Mutating a minibinder against an MPN domain-containing protein

The target is an MPN domain-containing protein.

Target sequence: MRAFLLFLLKLSRRYLIKDTVKVTGAQDVMPLLVDIADKKQEHFVCISLNGAHEVIEKRIATIGLVDRSPVHPREVYADVISDRAAAVIFAHNHPSGDLKPSNSDLKIHEQLTEAGKILGLRILDHIIVTKKGYFSFQEAGLIG

Starting binder sequence: SVEGMTMEQLVALTIRLMKAIDRAGRAMDRAKRAGDPQSFYRAYRRRDRLYALLRRTRARLIEMLQ

Predicted complex (target, then binder):
């Protein structure tokens, strides 16, 4: 029993290293966003990445941006900092199905960009997702 | 919960978890090749939960070896 248990612990050790999701563009992120694409309320999502642009964690930061509490940089970045991320991707859905960024989306993105600069965290993209597709701020030249 | 499990139960669970993680990985690969992001995400989430349970199970087995 003891020898087999030690062998099993050694063999199972390989499963403690997660296969990572490497991000090179918005299409690599889309599988991680299918859970929010058809939600009836806005869900704002943070995806933390390491220095190799591999996903550390995906978290829903807020729900119900419509008429309600805005996205606050300190709440959004708290988990990103806790993950010891080198970079972040933001995403949210539009229940209307419209992929175009609103003026509120642009304002929130600007605020998060300024906070990220102070914290030393790069925003690699901000993705708006619906059942029909996505809008990528990076692809549209809006990052930076 | 793993806290109430015998050593034999934890060994069996460890083997089942390794097999289930492999199955989830293959499901992710199939979904990626098929261009099916919903299936990919379901398998990704399942694999993540299995990793977490495997860590707890291994930790309990290591504790019992003390």
């Amino acid at each position: 029993m003891r020898a087999f248990l030690l062998f099993l612990l050694k063999l199972s050790r390989r499963y403690l290293i997660k296969d990572t999701v490497k991000v090179t563009g918005a299409q690599d992120v889309m599988p991680l966003l299918v859970d929010i694409a058809d939600k009836k309320q806005e869900h704002f999502v943070c995806i933390s990445l390491n220095g190799a642009h591999e996903v550390i964690e995906k978290r829903i930061a807020t729900i119900g941006l419509v008429d309600r509490s805005p996205v606050h940089p300190r709440e959004v970045y708290a988990d990103v900092i806790s993950d010891r991320a080198a970079a972040v991707i933001f995403a949210h859905n539009h229940p209307s199905g419209d992929l175009k960024p609103s003026n509120s989306d642009l304002k929130i993105h600007e605020q998060l960009t300024e906070a990220g600069k102070i914290l030393g965290l790069r925003i690699l993209d901000h993705i708006i997702v619906t059942k029909k597709g996505y809008f990528s701020f990076q692809e549209a030249g809006l990052i930076g | 919960s793993v806290e109430g499990m015998t050593m034999e139960q934890l060994v069996a669970l460890t083997i089942r978890l390794m097999k289930a993680i492999d199955r989830a990985g293959r499901a992710m690969d199939r979904a990626k090749r098929a261009g099916d992001p919903q299936s990919f995400y379901r398998a990704y989430r399942r694999r993540d939960r299995l990793y977490a349970l495997l860590r707890r199970t291994r930790a309990r087995l290591i504790e019992m070896l003390q």

All structures and binding outcomes here are computed predictions, not measurements.

Problem 1. The binder's Arg58, on helix 2, lies against target Leu9, Ser12 and Leu16, hydrogen bonding to Ser12 and the Leu9 backbone. Is R58A worth making?

Solution. Probably not; binding is predicted to fall. The variant cannot be placed reliably on the target, but alanine presumably lacks the reach and polar groups that anchor arginine here. The starting design remains the incumbent, the best design so far.

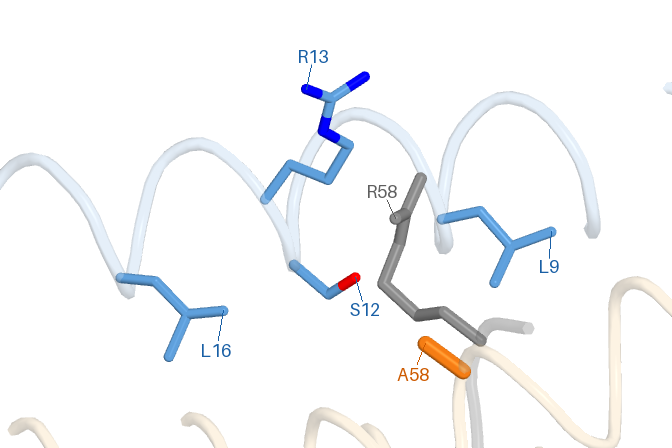
R58A beside target Leu9, Ser12, Arg13 and Leu16, with the old side chain gray, the new one orange and target residues blue. Throughout, dashed lines are the polar contacts of just the one model drawn; only those that persist from model to model count as bonds in the text.

Problem 2. Pro37, on binder helix 2, touches target Pro31 and Val34. How would P37F change the binder's modelled engagement with the target?

Solution. It strengthens predicted engagement, and P37F is carried forward. The pose shifts, with Phe37 meeting target Met30, Val129, Thr130 and Gly133. Binder Lys32 and Phe40 gain contacts, while Tyr41 changes partners. The large ring probably fills a mostly nonpolar site between a target helix and the neighboring strands.

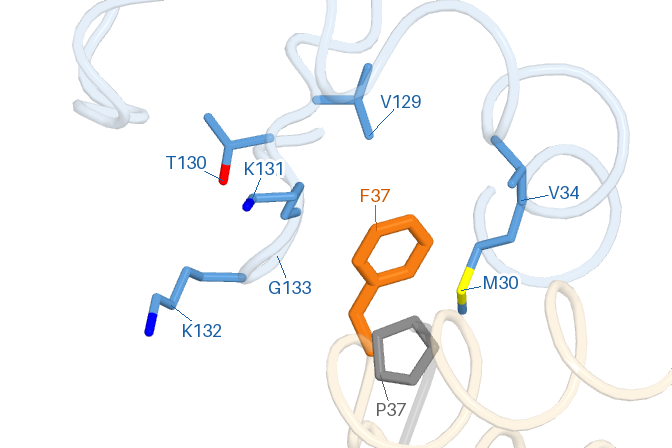
P37F beside target Met30, Val34, Val129, Thr130 and Gly133.

Problem 3. Tyr41, on binder helix 2, now contacts target Val34, Ala37 and Lys131 and hydrogen bonds to Asp38. Does Y41K sacrifice predicted binding strength?

Solution. No, predicted strength improves, and Y41K joins the incumbent. Lys41 still touches target Val34, forms a salt bridge with Asp38 and hydrogen bonds to the Lys131 backbone. Binder Arg45 also reaches target Val34. A flexible, positively charged side chain seems to suit the acidic group and backbone oxygen nearby.

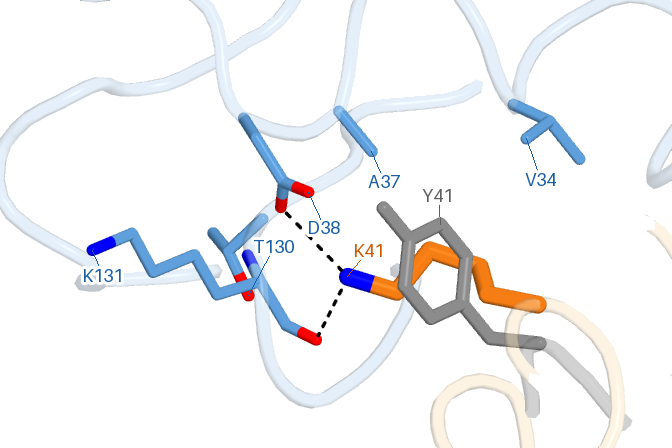
Y41K beside target Val34, Ala37, Asp38 and Lys131.

Problem 4. Asp22, on binder helix 1, rests against target Tyr15 and hydrogen bonds to it. Describe the change in predicted affinity resulting from D22Y.

Solution. Predicted affinity falls, so the incumbent stands. Tyr22 finds no lasting partner on the target, and binder Leu61 loses contact with target Leu5. The ring may be too bulky to settle against Tyr15.

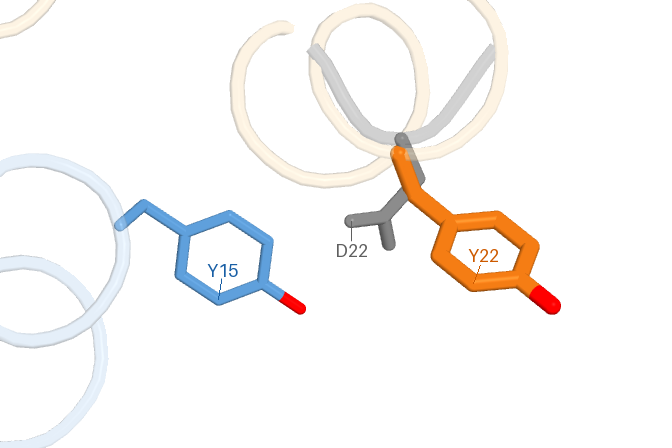
D22Y beside target Tyr15.

Problem 5. Val11, on binder helix 1, sits against Phe4 and Leu8 of the target's first helix. Does V11F give better predicted affinity than the incumbent has?

Solution. No, predicted affinity is poorer, and Val11 stays. Phe11 keeps those partners and adds target Leu5, while binder Tyr51 moves from target Leu16 to Tyr15. The contacts do not clearly explain the loss, though the larger side chain may disturb how the helices sit together.

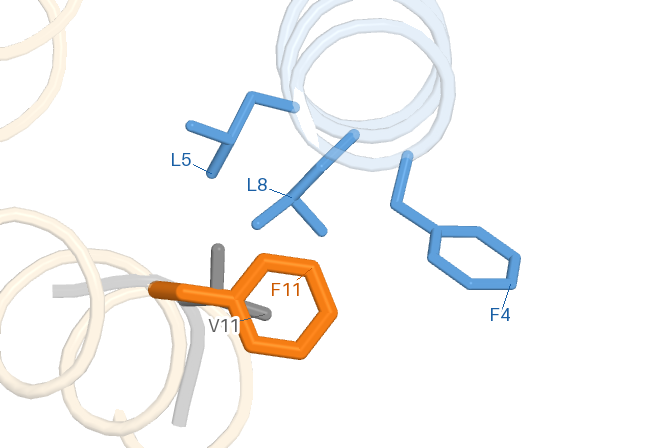
V11F beside target Phe4, Leu5 and Leu8.

Problem 6. In the incumbent, Tyr51 on helix 2 leans on target Leu16. Is Y51R worth making?

Solution. Probably, yes. A gain in binding is predicted, and Y51R is carried forward. Arg51 keeps the Leu16 contact and hydrogen bonds to the backbone of target Tyr15, Leu16 and Ile17. Binder Phe37 also gains target Leu33 and Val34. Where a helix gives way to a loop, as the target's does here, carbonyl oxygens are often exposed, and arginine likely helps by satisfying them.

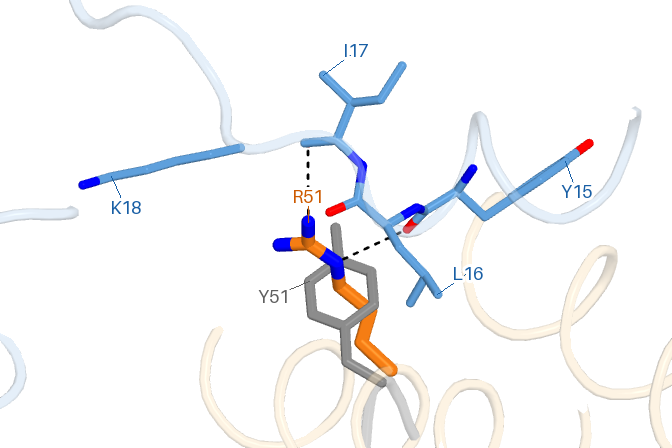
Y51R beside target Tyr15, Leu16, Ile17 and Lys18.

Problem 7. Binder Phe37 now nestles among target Met30, Leu33, Val34, Ala37, Val129 and Gly133. How would F37V change modelled engagement?

Solution. It greatly weakens predicted engagement, so Phe37 stays. Valine reaches only target Met30, Val129 and Gly133. Binder Lys41 also loses its hydrogen bond to target Lys131, and binder Tyr44 leaves target Pro31. Being nonpolar is apparently not enough: valine, like the original proline, seems too small for this site.

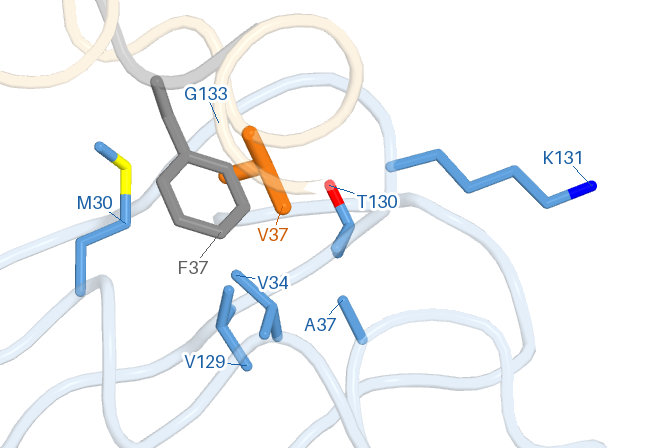
F37V beside target Met30, Val34, Ala37, Val129 and Gly133.

Problem 8. Gln38, on binder helix 2, touches Lys132 in a target loop. Does Q38E sacrifice predicted binding strength?

Solution. No, predicted strength is roughly preserved, and the incumbent is kept. Glu38 touches the same lysine without forming a salt bridge, and binder Phe37 loses target Leu33. An opposite charge nearby seems to add little, perhaps because water screens it.

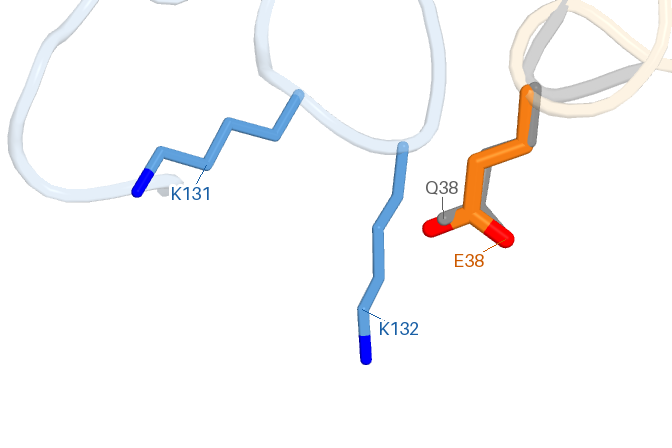
Q38E beside target Lys131 and Lys132.

Problem 9. Binder Lys41 touches target Val34, pairs with Asp38 and hydrogen bonds to the Lys131 backbone. Describe the change in predicted affinity resulting from K41L.

Solution. Predicted affinity falls sharply, and Lys41 stays. Leucine retains only the Val34 contact, while binder Phe37 loses target Leu33, Val34 and Ala37. Lysine's polar interactions probably matter both in themselves and by helping to seat the neighboring ring.

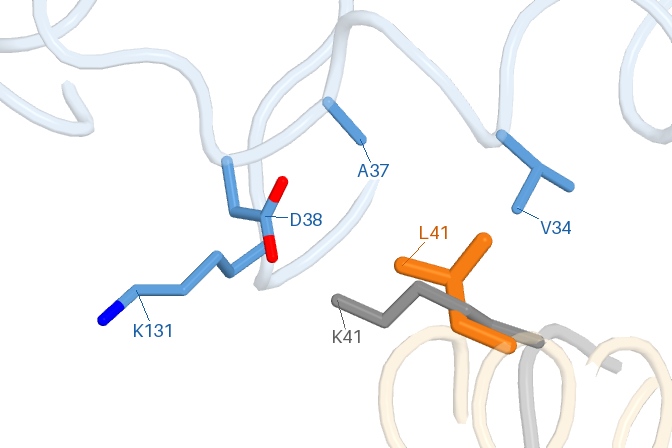
K41L beside target Val34, Ala37, Asp38 and Lys131.

Problem 10. Binder Asp22 both touches and hydrogen bonds to target Tyr15. Does D22I give better predicted affinity than the incumbent has?

Solution. No, predicted affinity is about equal, and Asp22 remains. Isoleucine lies against Tyr15 without a hydrogen bond. Read alongside round 4, this suggests that staying in contact with the target ring matters more than bonding to it.

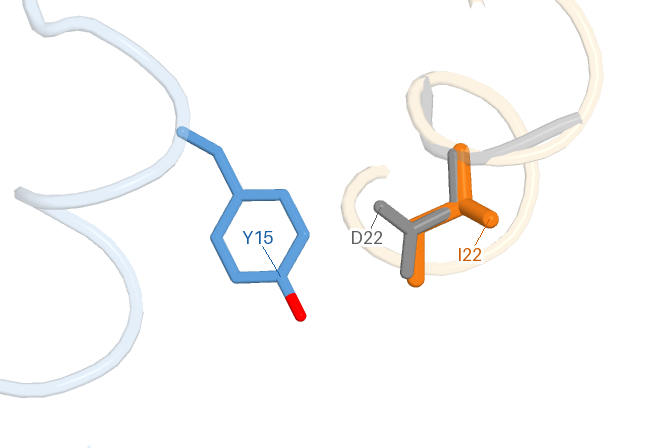
D22I beside target Tyr15.

Problem 11. The binder's neutral Gln38 sits against target Lys132. Is Q38R worth making?

Solution. Not for binding; no real change is expected, and the incumbent stands. Arg38 keeps the contact while bringing a positive charge close to the lysine's own. With glutamate also tolerated, charge appears to count for little here.

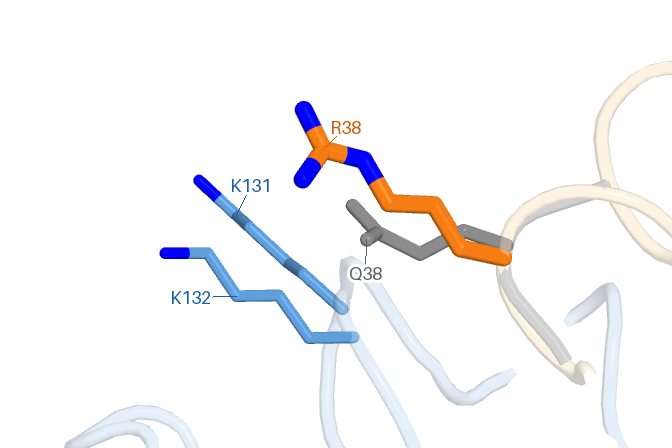
Q38R beside target Lys131 and Lys132.

Problem 12. Binder Gln38 has Lys132 as its target partner. How would Q38P change modelled engagement?

Solution. It leaves predicted engagement about the same, so the mutation is not kept. Pro38 still touches Lys132. Proline often disrupts helices, but is probably accommodated because this position lies near the start of helix 2, where a backbone NH is not needed for helical hydrogen bonding.

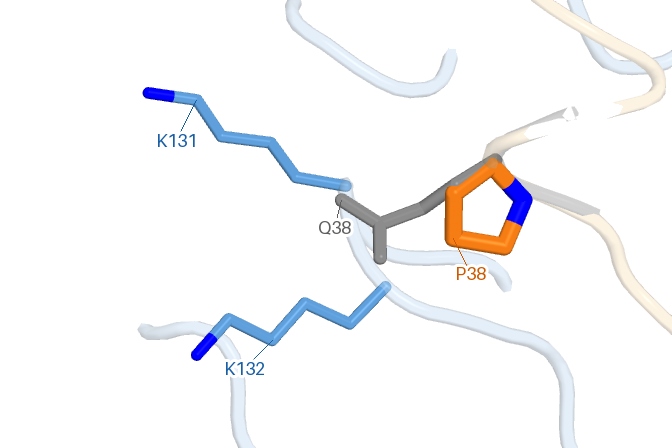
Q38P beside target Lys131 and Lys132.

Problem 13. Binder Lys41 links target Asp38 and the Lys131 backbone while resting on Val34. Does K41W sacrifice predicted binding strength?

Solution. Yes, a great deal of predicted strength is lost, and the incumbent holds. Trp41 spreads over target Met30, Val34, Ala37, Val129, Thr130 and Lys131, but the salt bridge and backbone hydrogen bond vanish. Binder Phe37 and Gln38 also lose contacts. Broader packing apparently cannot replace the charged group, which tyrosine and leucine lack as well.

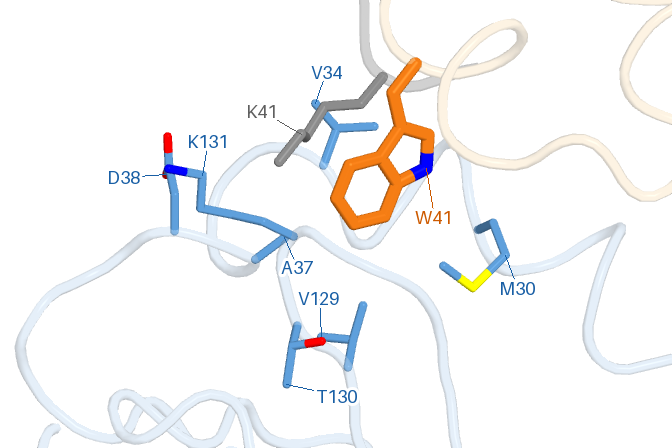
K41W beside target Met30, Val34, Asp38, Val129 and Lys131.

Problem 14. Leu65, near the end of binder helix 2, touches target Leu5. Describe the change in predicted affinity resulting from L65V.

Solution. Predicted affinity holds steady, and Leu65 remains. Val65 still meets Leu5, and its backbone hydrogen bonds to target Arg2. A smaller nonpolar side chain seems sufficient at this edge of the interface.

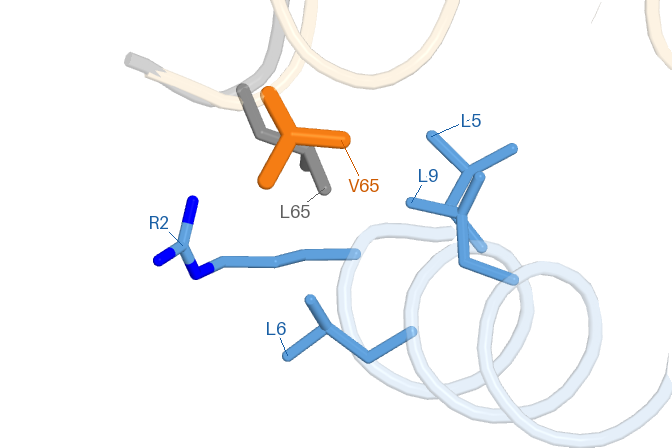
L65V beside target Arg2, Leu5, Leu6 and Leu9.

Problem 15. Tyr44, on binder helix 2, lies over target Pro31 and Val34. Does Y44H give better predicted affinity than the incumbent has?

Solution. No, predicted affinity is much poorer, so Tyr44 stays. His44 keeps Pro31 but not Val34, and binder Phe37 loses target Leu33, Val34 and Ala37. The smaller, more polar ring probably covers this nonpolar helix face less well, loosening the packing nearby.

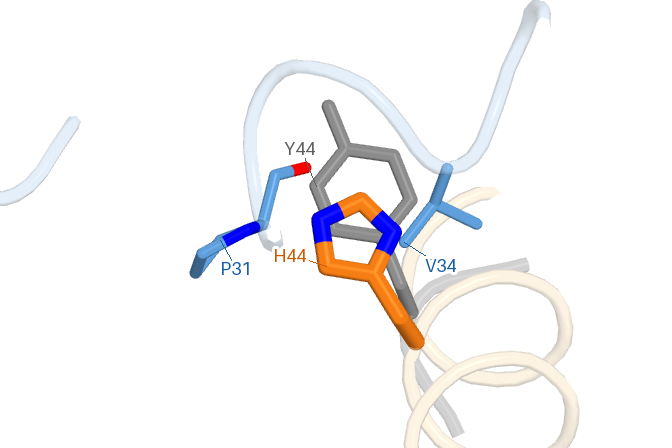
Y44H beside target Pro31 and Val34.

Problem 16. Binder Asp22 lies alongside target Tyr15, sharing a hydrogen bond with it. Is D22E worth making?

Solution. Not for binding, which is expected to stay about level, so the incumbent is unchanged. Glu22 preserves the contact and the hydrogen bond, and binder Met7 picks up target Met1. The longer side chain is presumably flexible enough to do the same job.

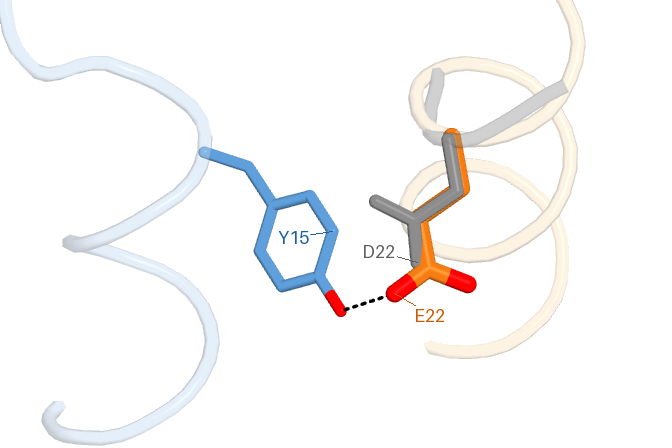
D22E beside target Tyr15.

The best design overall carries P37F, Y41K and Y51R. It is predicted to bind far better than the start, and its interface is modelled with confidence.

Final binder sequence: SVEGMTMEQLVALTIRLMKAIDRAGRAMDRAKRAGDFQSFKRAYRRRDRLRALLRRTRARLIEMLQ

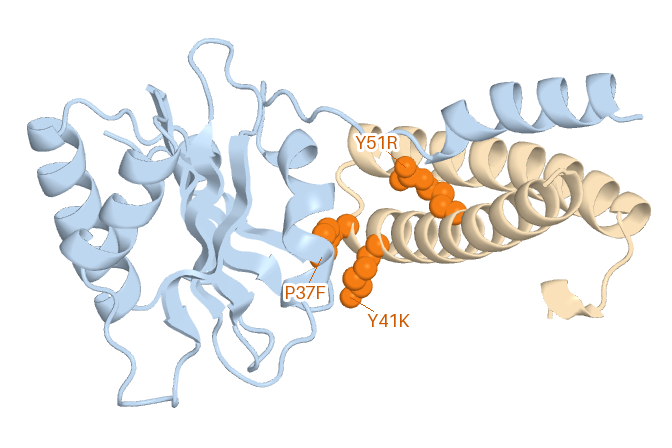
The whole final complex, with the target pale blue, the binder pale orange and the side chains changed by P37F, Y41K and Y51R as orange spheres.

The predictions favor a binder that pairs nonpolar packing with well-placed positive side chains. Around target Met30, Pro31 and Val34, they favor large aromatic rings at binder positions 37 and 44, with Phe40 packing between them. They prefer lysine at 41, reaching target Asp38 and the Lys131 backbone. Arginine is favored at 51 for the target backbone from Tyr15 to Ile17, and at 58 for target Leu9 and Ser12.

Along the target's first helix, the model places nonpolar binder residues including Met7, Val11, Met18, Leu54, Leu61 and Ile62. Position 22 accepts aspartate, glutamate or isoleucine, all of which stay against target Tyr15. Position 38 tolerates either charge or proline, and 65 takes leucine or valine. The predictions argue against tyrosine at 22, phenylalanine at 11, smaller side chains at 37, 44 or 58, and trading the charge at 41 for nonpolar bulk.